# Side-chain swaps at a nanobody interface with NuoE

The target is bacterial NADH-quinone oxidoreductase subunit NuoE.

Target sequence: MLPEQIRAELEIRIAEADHPQELAVDVMLAFQEAAGYLSERALETAAAMLKMHSLEIEEIATFYTFIYREPVGRNVIHVCDSVICWLDGSESLMDYICRKLGIAPGQTTADGKFTLLPACCLGYCDRSPAMMINRKVYGHLSRDRIDDILARFEREEPA

Starting nanobody, numbered sequentially along its chain: QVQLVESGGGLVQAGGSLRLSCAASGLIISLLYLGWFRQAPGKEREFVAAIYISGSTYYADSVKGRFTISRDNSKNTQYLQMNSLKPEDTAVYYCAAGEGPFSRRREDYDYWGQGTQVTVSS

This is the structural model for those sequences.
Amino acid sequence: MLPEQIRAELEIRIAEADHPQELAVDVMLAFQEAAGYLSERALETAAAMLKMHSLEIEEIATFYTFIYREPVGRNVIHVCDSVICWLDGSESLMDYICRKLGIAPGQTTADGKFTLLPACCLGYCDRSPAMMINRKVYGHLSRDRIDDILARFEREEPA
Amino acid sequence: QVQLVESGGGLVQAGGSLRLSCAASGLIISLLYLGWFRQAPGKEREFVAAIYISGSTYYADSVKGRFTISRDNSKNTQYLQMNSLKPEDTAVYYCAAGEGPFSRRREDYDYWGQGTQVTVSS
């Protein structure tokens, strides 16, 4: 369920738009921000608000890698899984982060702080090895740098 | 390391035009809400324009019809085209980017540029 102020603002934006269906991503992200992920019920509600068929809005949701259809942790890490994202000749970025966090790809840490997702391409191959945390890109990664970055997120308290 | 760097500011005569640019590094702007704010001396920073992830654009009433926000995702750069400039448009202009679905308040944006001065003479 959306907070009342957010719903009111979205309804205004939808009413003002020449093509309200273009706001599908924005509406879905508002539901995701409120609940942590985009549930089936939230997606159906978004479709109704935009006067879209469920299949239309579902197709859009699957196009965007930052729309999560299942519960995720507080911080979502997208790791490039291309052959150029290696820390050295013997360990991939994904393998190191999996070991560091104690989880497999697609899983969430026991404390709920991190979810680890593979990504096909982050568009930052010139900065490899690279990962994205909550839409911020970190490049030229080393084990030390990864540890420092993750430690910063570990120190953040729940709101 | 995240950076937003504005350019294109300067002195222009009333009725003239300027195009501001904001190049991003450390961010993927196609995944973010983008905006421009401005601050005149002694005043609060105020919203100017935003472009949502969807590409939808929103403008402050004082600039509608005169200013246009846009982006070029391949260059990771957003733009503010400012036409029919008036002396009251004189301010430091800041580009901004945010992860939330909101666009008009300063607190809705997580990343900010250093600002570029725009001065409109009569």

None of these binders has been made or assayed, and all structures and binding effects are computed predictions.

## The CDR3 base and the target's K136

The first mutant carries Y111D, replacing a CDR3 tyrosine that only grazes the target's K136. It is predicted to bind far better and becomes the parent sequence, the design on which further swaps are made. The aspartate forms a salt bridge with K136, suggesting that this lysine is better served by an opposite charge than by a loosely placed ring.

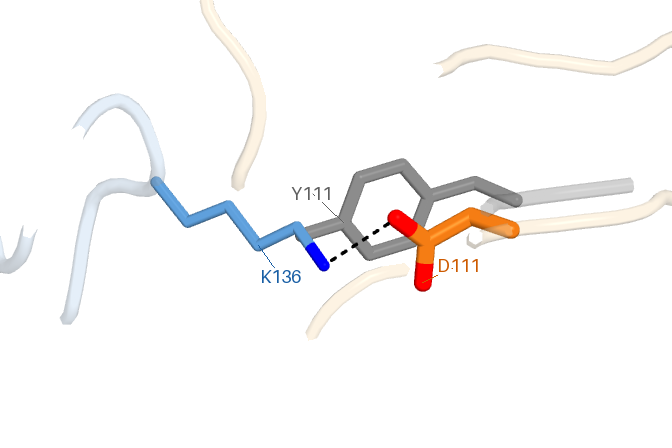
The Y111D swap beside target K136, with the old side chain in gray, the new one in orange and the target in blue. Each close-up shows one of several predicted models, with close polar atoms joined by dashes; the discussion ignores those that don't recur across predictions.

## The helical face and the patch around target F66

The next mutant combines Y52F in CDR2 with P101S and R104I in CDR3. In the parent sequence, Y52 rests on target D26, P101 lies against target A30 and E33, and R104 sits near the like-charged target R13. Predicted binding is far weaker, and the swaps are dropped. F52 reaches target R13, L23 and D26, but S101 only skims the surface and I104 has no lasting partner. Binder Y33 also loses its hydrogen bond to target D26. Looser packing along the helices may be responsible, although no single swap can be blamed.

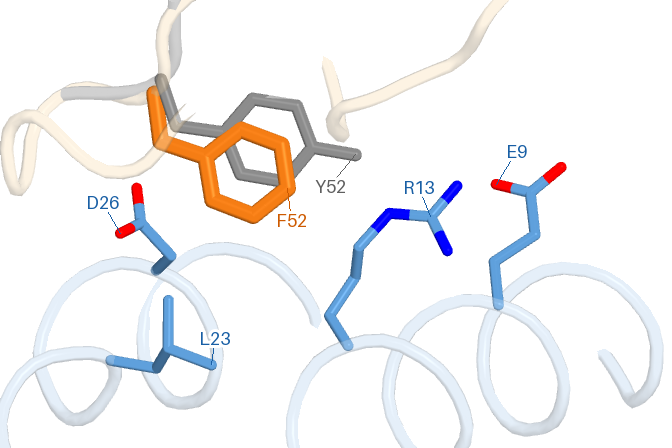
The Y52F swap with target E9, R13, L23 and D26.

L31F alters a CDR1 leucine that nestles against target F66 and M132 and hydrogen-bonds through its backbone to target R135. The swap is predicted to impair binding, so the leucine stays. The phenylalanine keeps these interactions and adds packing against R135, so the contacts do not explain the loss.

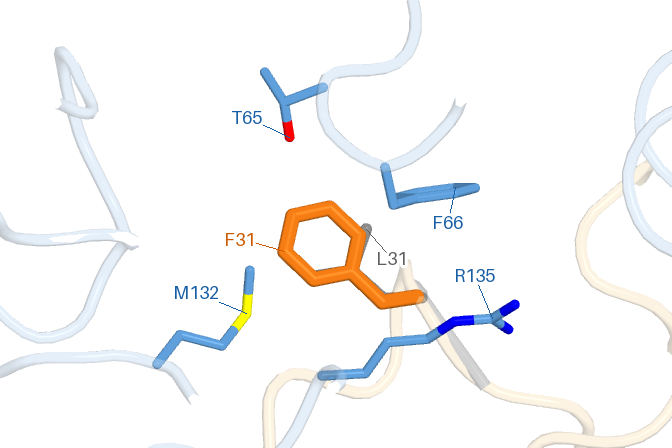
The L31F swap among target T65, F66, M132 and R135.

F102S removes a CDR3 ring that leans on target I6. This mutant is predicted to bind far worse and is set aside. The serine merely brushes target E9, while binder I53 loses contact with target V25 and F66. A small polar group probably cannot replace the broad nonpolar surface that the ring offers the helices.

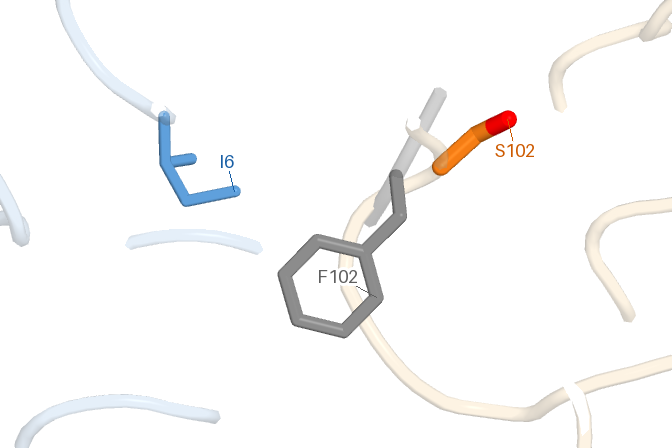
The F102S swap beside target I6.

P101Q and S103F change the residues flanking that ring: the proline against target A30 and E33, and a serine in glancing contact with target E9. Together they are predicted to impair binding severely, and neither is kept. The mutant cannot be placed reliably on the target. Both mutants lacking P101 fare poorly, which hints that its rigidity shapes CDR3, but each carries other swaps.

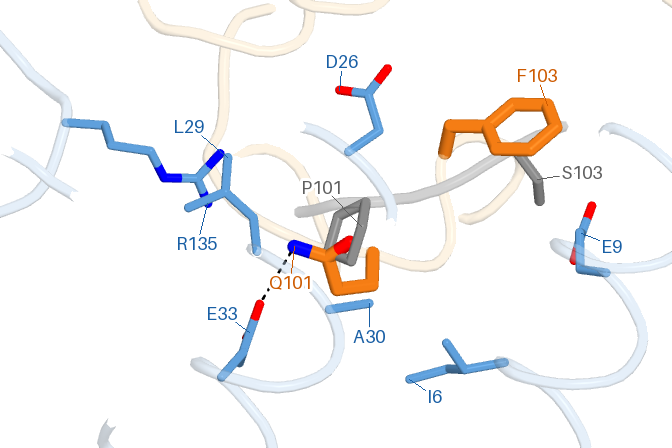
The P101Q and S103F swaps with target I6, E9, D26, L29, A30, E33 and R135.

G26T, L32E and I53V arrive together. Binder G26 shares a backbone hydrogen bond with target V137, L32 lies along target R135, and I53 covers target V25 and F66. Predicted binding is much weaker, leaving the parent sequence unchanged. No trustworthy bound structure emerges, so the cause is unresolved, and a salt bridge between E32 and the target arginine cannot be assumed.

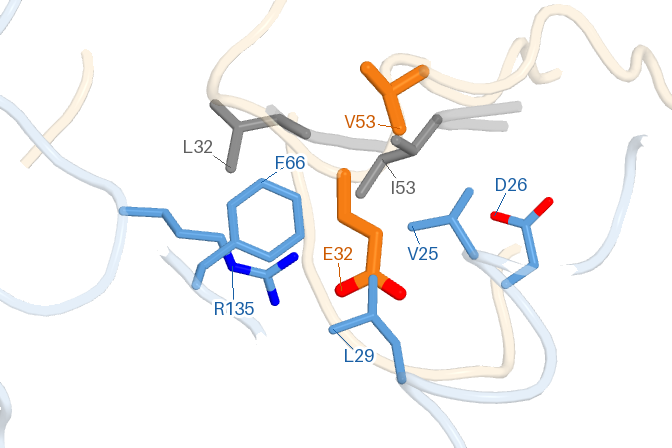
The I53V and L32E swaps, with the mutant laid onto the earlier design's pose, near target V25, D26, L29, F66 and R135.

R104T removes the binder arginine that approaches target R13. The mutant is predicted to bind far worse and is discarded, its placement on the target uncertain. Relieving a like-charge pairing might be expected to help, so the arginine presumably contributes something else, perhaps attraction to nearby acidic residues or support for the loop.

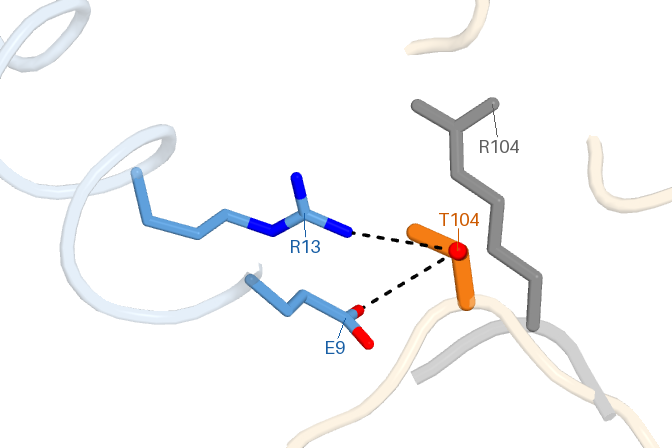
The R104T swap with target E9 and R13.

## CDR2 and the surface around target V25 and D26

I53W enlarges the side chain that covers target V25 and F66. Predicted binding is weaker, and the isoleucine is retained. The tryptophan holds both partners and adds target Y64, but CDR1 contacts rearrange and binder Y33 no longer packs against target D26 and L29. The bulky ring may win its extra contact by displacing its neighbours.

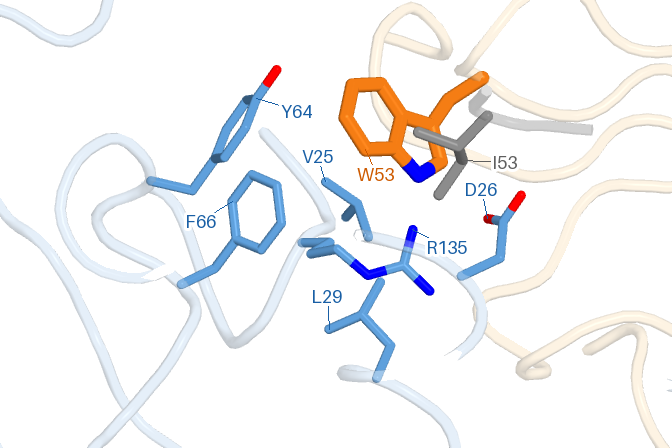
The I53W swap with target V25, D26, L29, Y64, F66 and R135.

I53L changes the same isoleucine, now alongside D111K at the salt bridge to target K136. The pair is predicted to impair binding greatly and is not carried forward. L53 keeps target F66 but loses V25, and K111 finds no stable partner. Binder D110 takes over the bridge to K136, while two CDR1 backbone hydrogen bonds disappear. Charge reversal is a plausible cause, given the Y111D result, though the leucine may contribute.

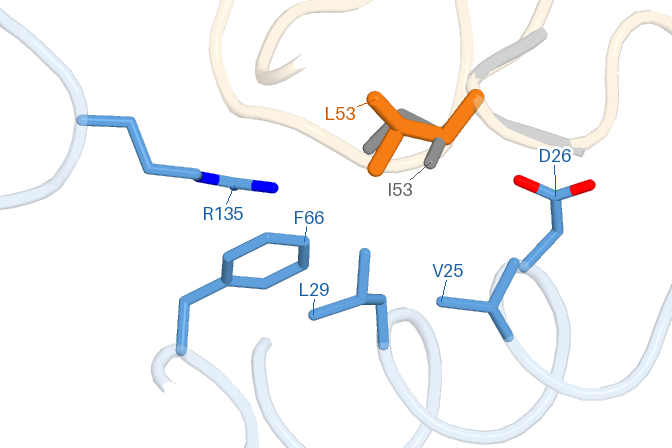
The I53L swap with target V25, D26, L29, F66 and R135.

S54I replaces a serine that touches target L23 and hydrogen-bonds to target D26. The mutant is predicted to bind worse, so the serine remains. The isoleucine settles against target V25, which binder I53 relinquishes. Losing a hydroxyl partner for the D26 carboxylate probably costs more than this exchange returns.

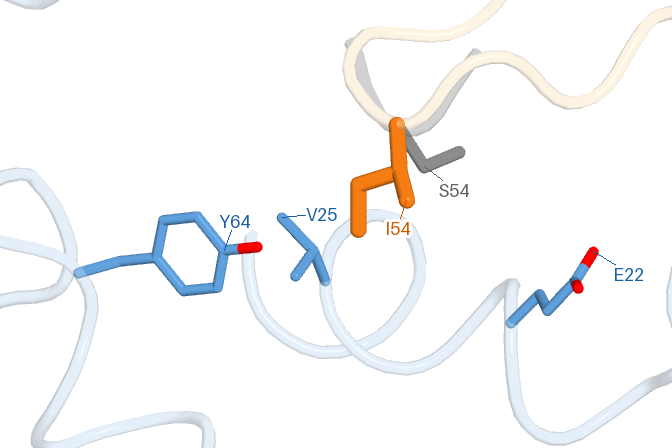
The S54I swap, with the old binder laid onto the new pose, near target E22, V25 and Y64.

## CDR1 and the near side of CDR3

L31H is paired with G100Y. The leucine contacts target F66, M132 and R135, whereas the glycine has no consistent partner. Predicted binding is stronger, and this mutant becomes the parent sequence. H31 stays against F66 and M132 but loses the backbone bond to R135. Y100 reaches target E33, and binder F102 gains target L23 and V27. Fuller CDR3 packing may explain the gain, although the two swaps are not separated.

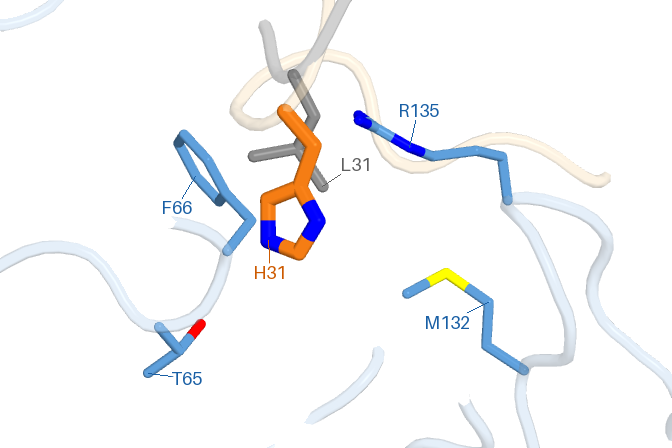
The L31H swap among target T65, F66, M132 and R135.

Y33R, S56G and E99D follow. Binder Y33 hydrogen-bonds to target D26 and lies against it and L29, S56 scarcely meets target L23, and E99 rests on target R135. The combination is predicted to bind far worse and is rejected. Without a dependable bound arrangement, the loss of the tyrosine's combined polar and nonpolar contacts is only a candidate explanation.

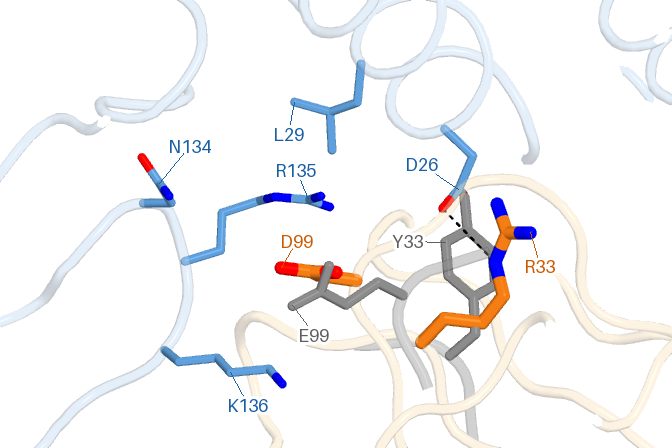
The E99D and Y33R swaps with target D26, L29, N134, R135 and K136.

H31F, Y58F and Y100M alter the histidine on target F66 and M132, a CDR2 tyrosine now without a steady contact, and the tyrosine on target E33. They are predicted to improve binding, and all three enter the parent sequence. F31 keeps the histidine's partners, F58 meets target R13, and M100 spans target I6 and E33. Binder F102 gives up target L23 but gains E9 and A30. Because L31F alone is unfavourable in the earlier background, the benefit may come from packing along the helices rather than from F31.

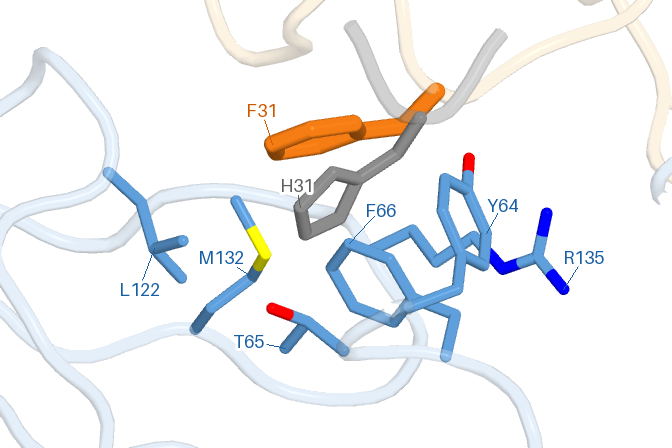
The H31F swap with target Y64, T65, F66, L122, M132 and R135.

F31L restores the leucine against target F66 and M132, while E99W replaces a glutamate lying on target R135 near the like-charged target E33. Predicted binding is weaker, and the parent sequence stands. L31 recovers its backbone bond to R135, and W99 contacts target E33, N134 and R135. These added contacts leave the decline unexplained, and either swap could be responsible.

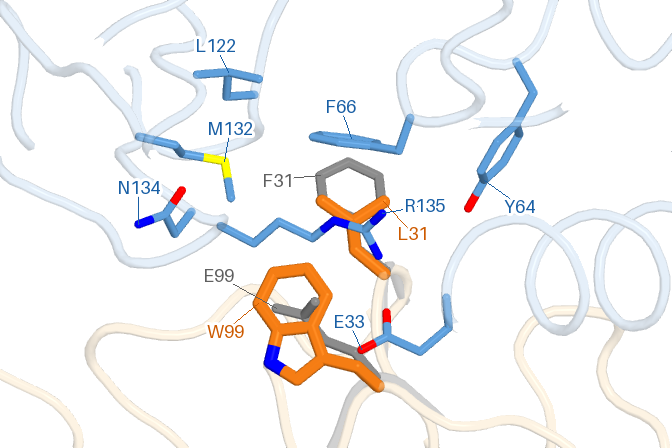
The F31L and E99W swaps with target E33, F66, M132, N134 and R135 among the residues drawn.

I28F changes a CDR1 isoleucine seated against target Y124 and V137. Predicted binding is essentially unchanged, and the swap is not adopted. The ring retains both partners and adds target R127, while binder P101 loses target D26. This site appears to tolerate extra bulk without rewarding it.

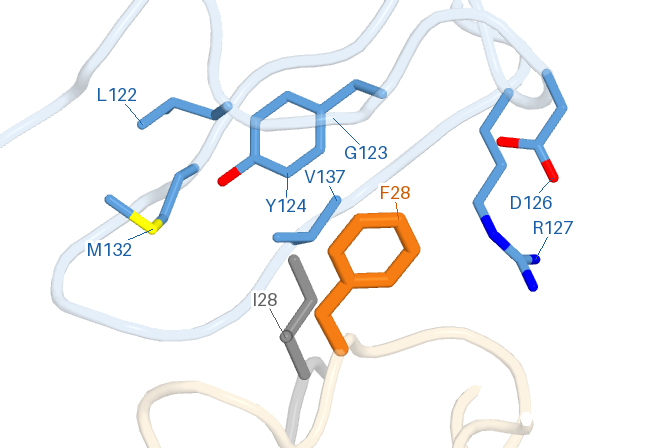
The I28F swap with target L122, G123, Y124, D126, R127, M132 and V137.

## The interface as a whole

The best design carries L31F, Y58F, G100M and Y111D. It is predicted to bind far better than the starting nanobody, with moderate confidence in the modelled interface.

Final sequence: QVQLVESGGGLVQAGGSLRLSCAASGLIISFLYLGWFRQAPGKEREFVAAIYISGSTFYADSVKGRFTISRDNSKNTQYLQMNSLKPEDTAVYYCAAGEMPFSRRREDYDDWGQGTQVTVSS

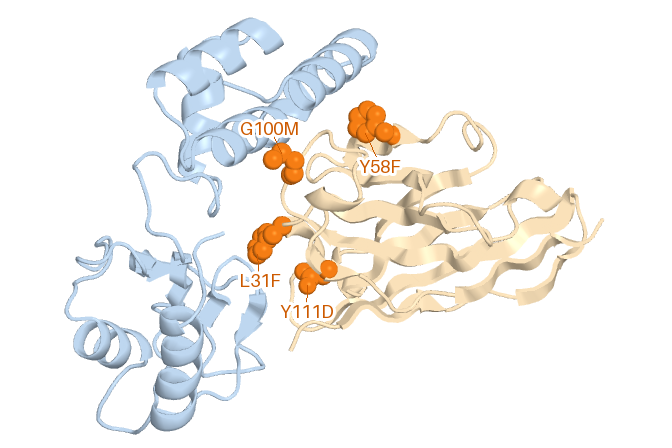
The final complex, with the target in pale blue, the binder in pale orange and side chains that differ from the start as orange spheres.

The predictions most clearly favor an acidic residue at binder position 111, opposite target K136, since Y111D is the only swap that helps in isolation. Along the target's helices they favor nonpolar packing centred on the aromatic binder F102. F58, M100 and P101 accompany it, though their support comes from combined swaps. Target D26 is best met by hydroxyl groups, supplied by binder Y33 and S54.

Elsewhere on the binder, isoleucine suits position 53 beside target V25, and either isoleucine or phenylalanine serves at position 28 against target Y124 and V137. Position 31 consistently covers target F66 and M132, but its preferred side chain is unsettled. Binder R104 is worth preserving despite nearby target R13, and in the final model it forms a salt bridge with target E9.

The predictions disfavor a small polar residue at binder position 102, tryptophan at 53, a nonpolar replacement for S54 and, less certainly, a positive charge at 111 or 33. Extra contacts alone are a poor guide, as several mutants gain them and are still predicted to bind worse.